# Mutating a minibinder against a Bacillus DUF1878 protein

The target is a DUF1878 domain-containing protein from Bacillus, possibly a single domain of it. Its binding site is largely helical and mixes hydrophobic side chains with charged and polar ones.

Target sequence: MNDLERRIQMIEFRQELLFQNDGFSRLVYEYDLTREQRDKFYDLMELYSKRITDGEKVSHHSFEQEVYEISPQNDNNYHFVEFITKELFEAGRWEIVFKALYGKTPKYKNLFE

Starting binder, 91 residues: NLLEPVTEEQLEEMLDSLEKDLDKNARFVNATAKAEKKVKAAQKAGKGKTGKAAAQVAANKVEIMRILAGDMKRNQIIAVKYLVYLYEQSQ

In silico complex, binder last:
Amino acid sequence: MNDLERRIQMIEFRQELLFQNDGFSRLVYEYDLTREQRDKFYDLMELYSKRITDGEKVSHHSFEQEVYEISPQNDNNYHFVEFITKELFEAGRWEIVFKALYGKTPKYKNLFE
Amino acid sequence: NLLEPVTEEQLEEMLDSLEKDLDKNARFVNATAKAEKKVKAAQKAGKGKTGKAAAQVAANKVEIMRILAGDMKRNQIIAVKYLVYLYEQSQ
């Protein structure tokens, strides 16, 4: 795929994000994710949701590292990881992942009791 | 030839322009969404006639922003579709 075609596909994706205009789409745009990176993040959320449902313990640190591997342009940006996971929780998507990773922190403890 | 396909350089220049316009539109769309969120919070917190009146004035201003943001998004879709068409004709 040449550079021009890649840029066209990116602008198509970004205008779809603006049209969708939900909280998650705005973060995907703001943090400069490609469609592939967004899809890989969906796969990660599905994987963690399944592991939690199966009773496995999950690591917040490991989750953050995997998100950074998907989106290297956001490496070490722990606010990005929190924000994007939280937006999916607020949209009713993979809710148990945000609860498992952030639900016992002082910031969010009262939200979950 | 008067109807020759656009050149790759011309497509790149148009793409540069659309990318800049998209970022500008995104900032306005984001600002509109943040303003709407603040108005909804103020409506829930507002007490008495004065609080509700102020919230309604803010809500009316945000509605104008929402209309403008909608126009910008629709125009962006049209422009991007036209660029894709020109690219496909150049292949």
């Amino acid at each position: 795929m040449n550079d021009l075609e890649r840029r066209i596909q990116m602008i198509e994706f970004r205008q779809e994000l603006l049209f969708q205009n939900d909280g998650f789409s705005r973060l995907v745009y703001e943090y400069d994710l490609t469609r592939e990176q967004r899809d890989k993040f969906y796969d990660l959320m599905e994987l963690y949701s399944k592991r939690i449902t199966d009773g496995e313990k999950v690591s917040h640190h490991s989750f953050e590292q995997e998100v950074y591997e998907i989106s290297p342009q956001n490496d070490n940006n722990y606010h990005f990881v929190e924000f994007i996971t939280k937006e999916l929780f607020e949209a009713g998507r993979w809710e148990i992942v945000f609860k498992a990773l952030y639900g016992k922190t002082p910031k969010y403890k009262n939200l979950f009791e | 030839n008067l109807l020759e396909p656009v050149t790759e350089e011309q497509l790149e220049e148009m793409l540069d322009s659309l990318e800049k316009d998209l970022d500008k539109n995104a900032r306005f769309v984001n600002a509109t969404a943040k303003a709407e969120k603040k108005v909804k919070a103020a409506q829930k917190a507002g007490k008495g006639k004065t609080g509700k009146a102020a919230a309604q004035v803010a809500a009316n201003k945000v509605e104008i922003m929402r209309i403008l943001a909608g126009d910008m998004k629709r125009n962006q879709i049209i422009a991007v579709k036209y660029l894709v068409y020109l690219y496909e004709q150049s292949q």

The binder meets this site with two helices. All structures are modelled, and every binding outcome is a prediction drawn from them. Each trial mutates the best design so far, called the reference.

## Trial 1: N30S/I77E/Y87F

With N30S/I77E/Y87F included, the binder is predicted to track the reference closely. Binder Phe87 covers target Leu4, Glu5 and Ile8 as tyrosine did, suggesting that the hydroxyl is dispensable. Binder Glu77 keeps contact with target Gln15 but loses Phe19, while position 30 remains peripheral. The reference stands.

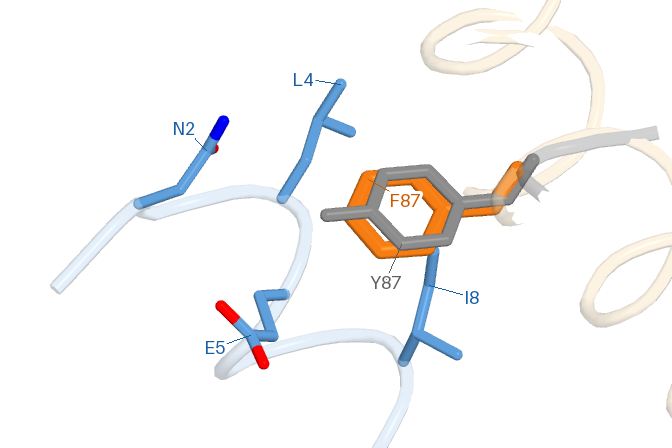
Y87F beside target Asn2, Leu4, Glu5 and Ile8, with the old side chain gray, the new one orange and the target residues blue. Here and below, any dashes link polar atoms that lie close in one sampled model; the text counts only contacts that most of the models share.

## Trial 2: E8W/D16Y/V84L

Carrying E8W/D16Y/V84L, the binder forms a weaker predicted interaction than the reference. Its Trp8 and Leu84 add packing against target Leu4 and Ile8, respectively, but Tyr16 gives up aspartate's salt bridge to target Arg7. That loss may outweigh the gains, although binder Glu12 forms a substitute bridge. The mutations are dropped.

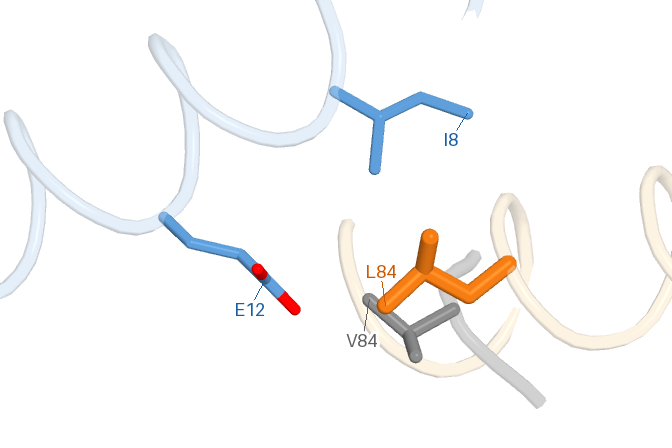
V84L with target Ile8 and Glu12.

## Trial 3: T7S/V29N/N75H

The expected effect of T7S/V29N/N75H on affinity is beneficial. Binder Val29 only grazed target Asn21, whereas asparagine's amide hydrogen-bonds to that residue and to the backbone of target Leu18. Binder Ser7 and His75 make no lasting contact, so Asn29 is a plausible contributor, though it is not tested alone. This variant becomes the reference.

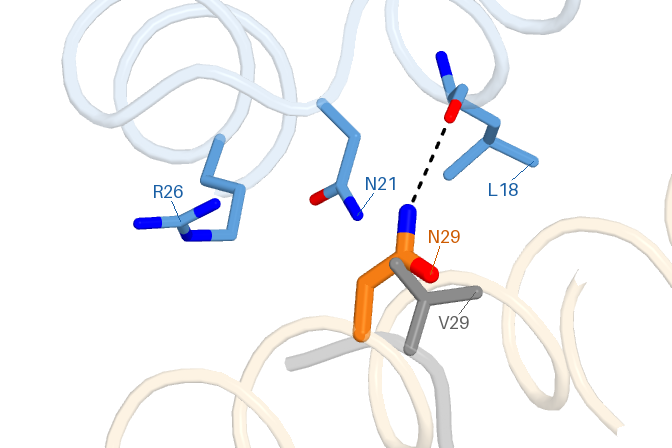
V29N with target Leu18, Asn21 and Arg26.

## Trial 4: N25L/D71H

If N25L/D71H is made, binding is predicted to improve. Binder Leu25 lays a hydrophobic side chain against target Leu18, which asparagine scarcely reached. Binder His71 packs against and hydrogen-bonds to target Gln15, where aspartate had no stable contact. The pose shifts, bringing binder Leu18 onto target Ile11 and binder Leu68 onto target Phe19, so the gain may be partly indirect. Both mutations are carried forward.

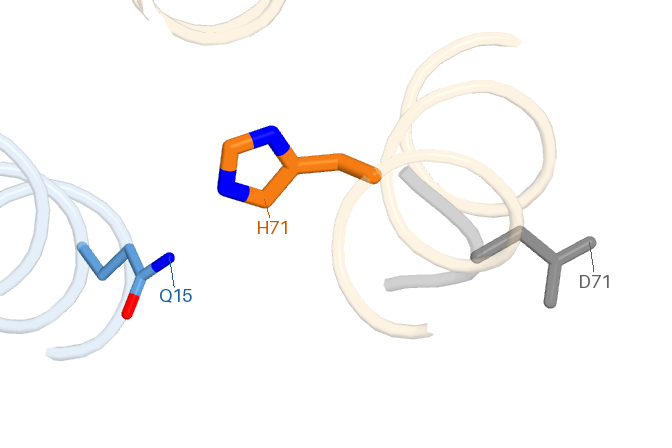
D71H with target Gln15, the old binder superimposed on the new pose.

## Trial 5: L15P/A26M/L68S

In mutant L15P/A26M/L68S, predicted binding is diminished. Binder Leu15 touched target Leu4, Arg7, Ile8 and Ile11; proline, a poor helix former, retains only Arg7. Binder Ser68 loses target Phe19, and the pose shifts. The wider contacts of binder Met26 apparently cannot repay these losses, and the variant is discarded.

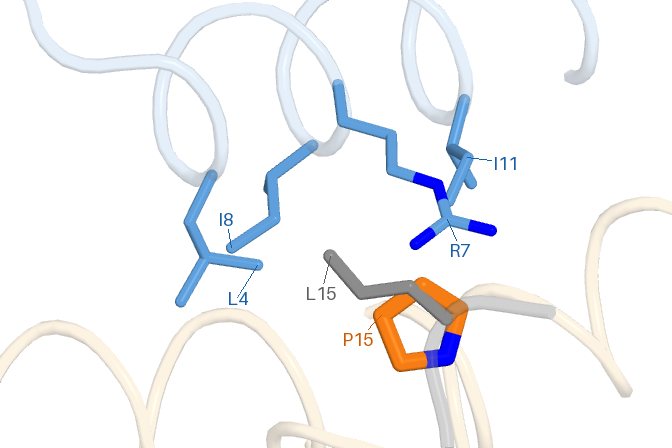
L15P with target Leu4, Arg7, Ile8 and Ile11.

## Trial 6: L15Y/E19V/L22Q

Compared with the reference, L15Y/E19V/L22Q is judged equivalent in modelled binding. In a shifted pose, binder Tyr15 loses target Leu4 and Ile8, and Val19 cannot form glutamate's salt bridge to target Arg7. New bonds may compensate: binder Gln22 reaches the backbone of target Ile11, and binder Glu12 pairs with Arg7. The reference is unchanged.

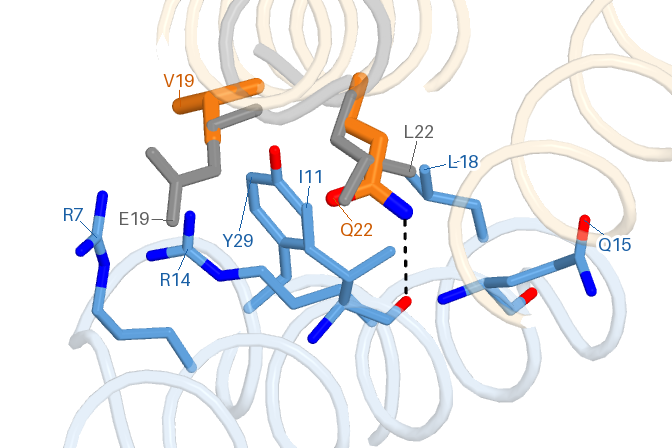
L22Q and E19V with target Arg7, Ile11, Arg14, Gln15, Leu18 and Tyr29.

## Trial 7: L22F/N29W/N30Y

With L22F/N29W/N30Y included, the binder is expected to fall far short of the reference. Its Phe22 keeps leucine's partners, and its Tyr30 reaches target Glu30. Binder Trp29 touches more residues but loses the hydrogen bond to the target Leu18 backbone. The pose shifts, perhaps because three aromatic rings crowd this end of the interface. None is kept.

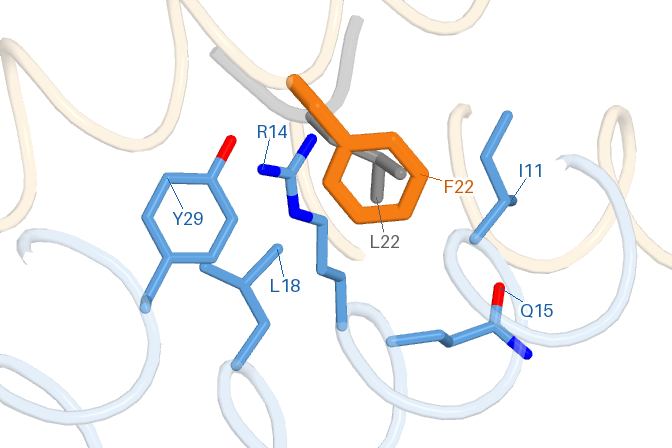
L22F with target Ile11, Arg14, Gln15, Leu18 and Tyr29.

## Trial 8: L15F/E19P/A33D

Carrying L15F/E19P/A33D, the binder forms a much weaker predicted interaction. Its Phe15 preserves leucine's contacts, and its Asp33 gains a salt bridge to target Arg26. Binder Pro19, however, loses the bridge to target Arg7 and, lacking a backbone amide hydrogen, probably disrupts the first helix. The reference stands.

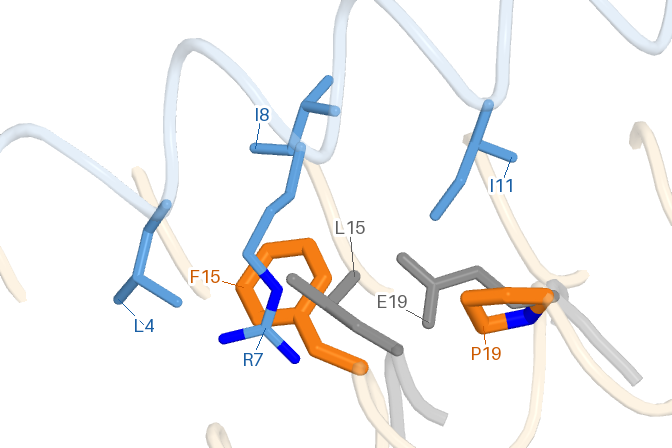
L15F and E19P with target Leu4, Arg7, Ile8 and Ile11.

## Trial 9: E19A/N29G

The expected effect of E19A/N29G on affinity is detrimental. Binder Ala19 forfeits the salt bridge to target Arg7, binder Gly29 loses the hydrogen bonds to target Leu18 and Asn21, and the pose shifts. Flexible glycine may also loosen the helix. Neither mutation is retained.

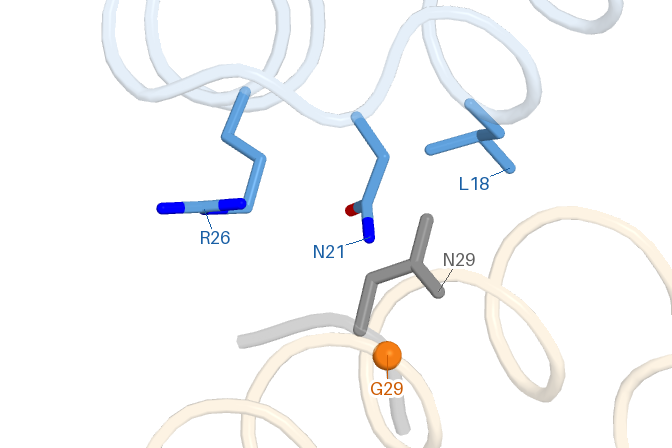
N29G with target Leu18, Asn21 and Arg26.

## Trial 10: A41K/V62A/I77E

If A41K/V62A/I77E is made, binding is predicted to be better. None of these positions contacts the target consistently, before or after. Elsewhere, binder Asp23 gains a salt bridge to target Arg14 and binder Met65 meets target Phe19, but other contacts disappear. The contacts do not clearly explain the improvement. All three mutations enter the reference.

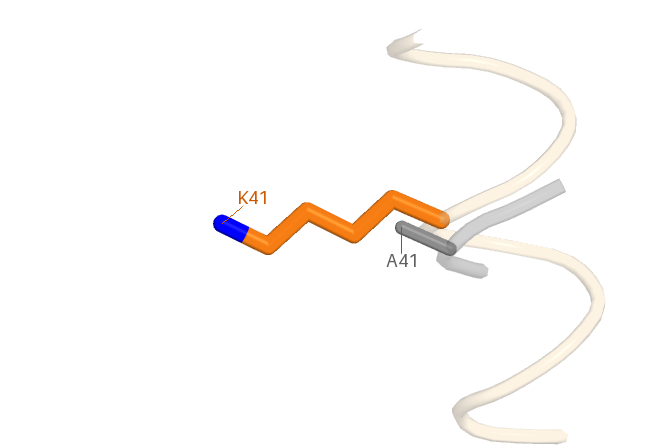
A41K, with no target residue near enough to draw.

## Trial 11: N29V/A59K/A69M

In mutant N29V/A59K/A69M, predicted binding is preserved. Binder Val29 loses the hydrogen bond to target Asn21 but rests against target Leu18 and Arg26, suggesting that packing can replace that bond here. Binder positions 59 and 69 stay out of contact. The reference keeps Asn29 and both alanines.

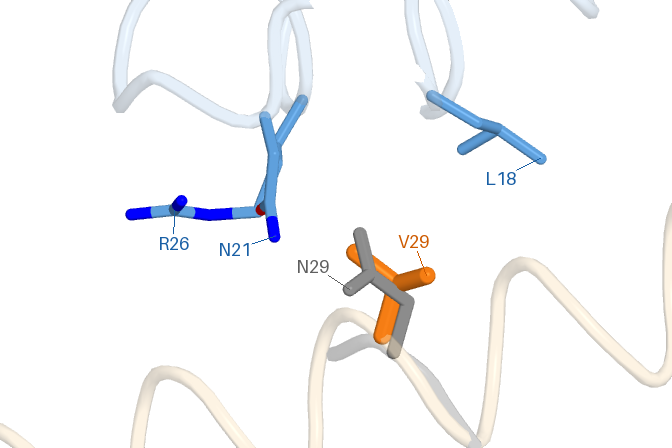
N29V with target Leu18, Asn21 and Arg26.

## Trial 12: L11R/L18R

Compared with the reference, L11R/L18R is judged far worse in modelled binding. Binder Leu11 and Leu18 covered target Leu4 and Ile11, respectively, and charged arginines probably suit these hydrophobic partners poorly. No reliable pose emerges, so the new contacts are unknown. The variant is discarded.

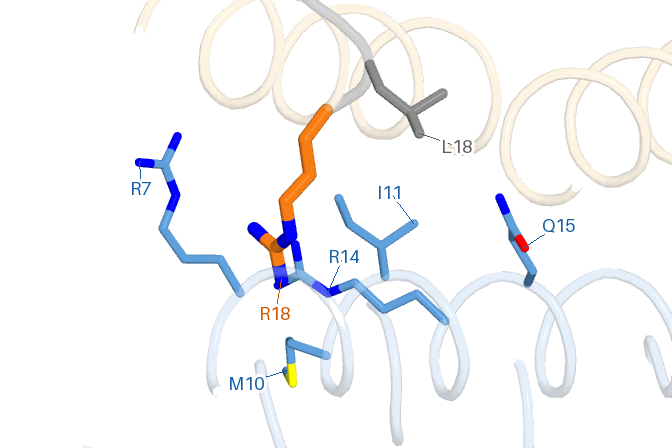
L18R, superimposed on the earlier design's pose, with target Arg7, Met10, Ile11, Arg14 and Gln15.

## Trial 13: L15V/H75L

With L15V/H75L included, the binder is predicted to match the reference. Its smaller Val15 keeps target Leu4 and Arg7 but loses Ile8. Binder His75 by now lies against target Ile8, Ile11, Glu12 and Gln15. Leucine preserves that packing without the hydrogen bond to the Ile8 backbone, which therefore seems dispensable. The reference is unchanged.

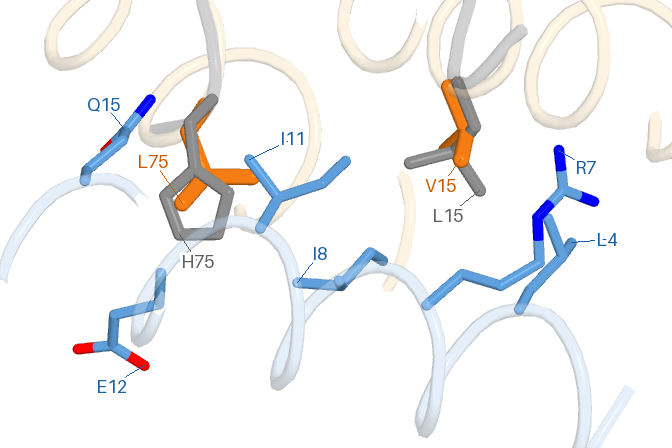
H75L and L15V with target Leu4, Arg7, Ile8, Ile11, Glu12 and Gln15.

## Trial 14: M72Y/A79L/Y82M

Carrying M72Y/A79L/Y82M, the binder forms a weaker predicted interaction. Its Tyr72 still meets target Gln15, and its Leu79 adds packing on target Ile8. Binder Met82 keeps target Leu4 but loses tyrosine's contacts with Glu5 and Ile8 and its hydrogen bond to Asn2, which may be the main cost. The mutations are dropped.

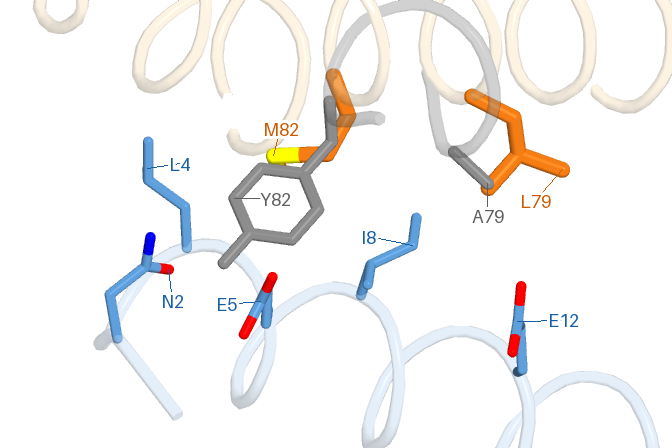
Y82M and A79L with target Asn2, Leu4, Glu5, Ile8 and Glu12.

## Trial 15: N29V/H71D/H75N

No effect on affinity is expected from N29V/H71D/H75N. Binder Val29 again trades a hydrogen bond for packing. Binder position 71 now bonds to target Gln15 through its backbone, which aspartate does too. Binder Asn75 packs less widely than histidine but retains the bond to the target Ile8 backbone. The reference stands.

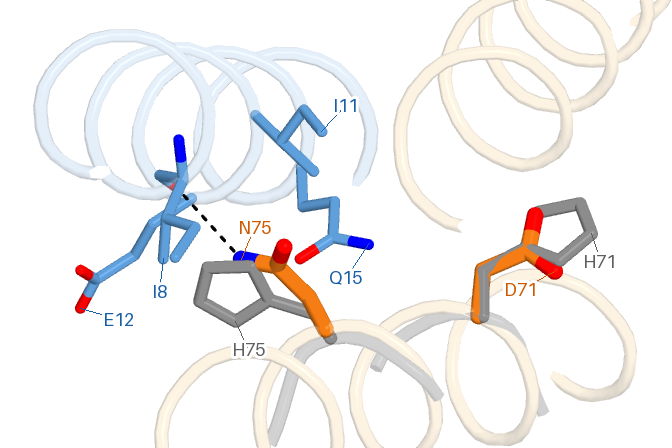
H75N and H71D with target Ile8, Ile11, Glu12 and Gln15.

## Trial 16: E19D/N29R/Y85A

If E19D/N29R/Y85A is made, binding is predicted to be much poorer. Binder Asp19 keeps the salt bridge to target Arg7 and adds one to Arg14, while binder Ala85 loses only a glancing contact with target Leu4. Binder Arg29 loses the hydrogen bond to target Asn21 and approaches target Arg26, making charge repulsion a plausible cause. Nothing is carried forward.

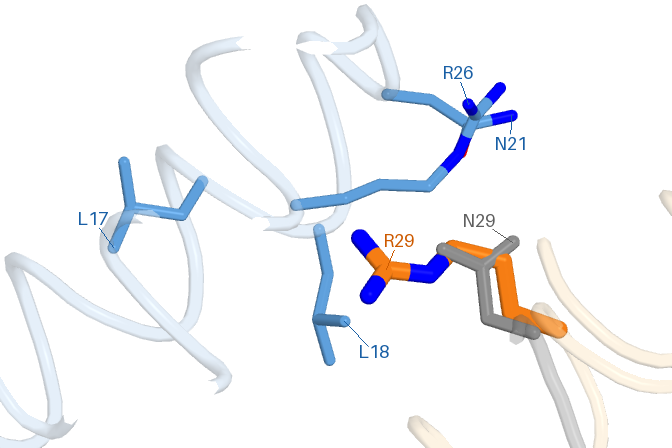
N29R with target Leu17, Leu18, Asn21 and Arg26.

## Trial 17: A33K/L68V/H75R

In mutant A33K/L68V/H75R, predicted binding is diminished. Binder Lys33 touches target Arg26 as alanine did, while the shorter Val68 keeps target Phe19 but loses Gln15 and Leu18. Binder Arg75 gains a salt bridge to target Glu12 but leaves Ile8 and Ile11. Lost hydrophobic packing may outweigh the new charge pair, and the variant is dropped.

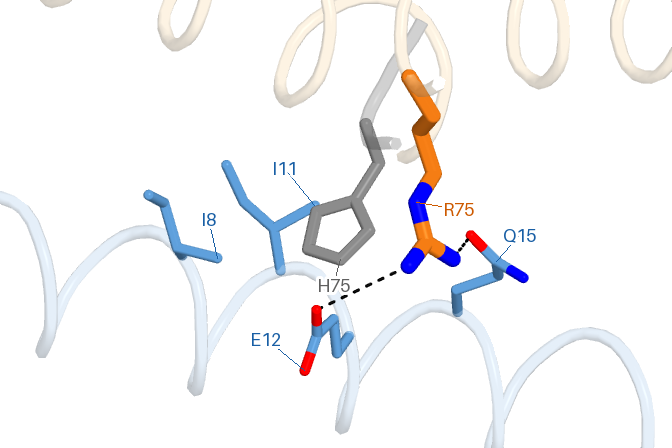
H75R with target Ile8, Ile11, Glu12 and Gln15.

## T7S/N25L/V29N/A41K/V62A/D71H/N75H/I77E

The best design combines the mutations of trials 3, 4 and 10, and is predicted to bind far better than the starting binder.

Final sequence: NLLEPVSEEQLEEMLDSLEKDLDKLARFNNATAKAEKKVKKAQKAGKGKTGKAAAQVAANKAEIMRILAGHMKRHQEIAVKYLVYLYEQSQ

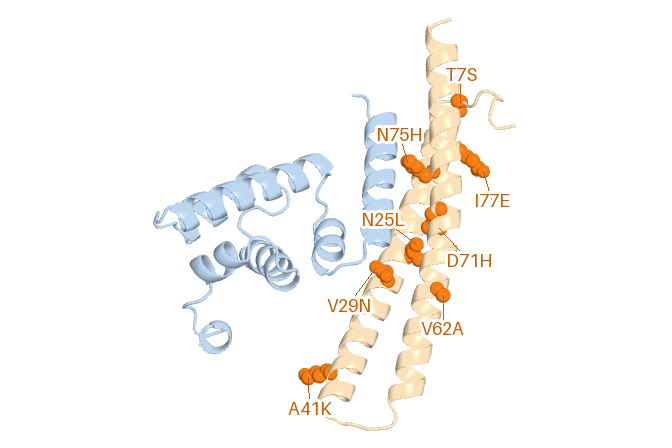
The final complex, with the target pale blue, the binder pale orange and side chains that differ from the start as orange spheres.

The predictions favor hydrophobic coverage of target Leu4, Ile8, Ile11, Leu18 and Phe19. The binder supplies it through leucines 11, 15, 18, 22 and 25 on its first helix, and Met65, Leu68, His75, Ile78 and Tyr82 on its second. Alongside this strip, acidic binder residues 16, 19 and 23 pair with target Arg7 and Arg14. Some binder positions allow a choice: asparagine or valine at 29, histidine or aspartate at 71, and histidine, leucine or asparagine at 75.

Because the mutations come in groups, single-residue lessons remain inferences. Within that limit, the predictions favor a binder that keeps Leu68 and Tyr82 and avoids proline in its first helix, arginine at the packing positions 11, 18 and 75, and glycine, tryptophan or arginine at 29.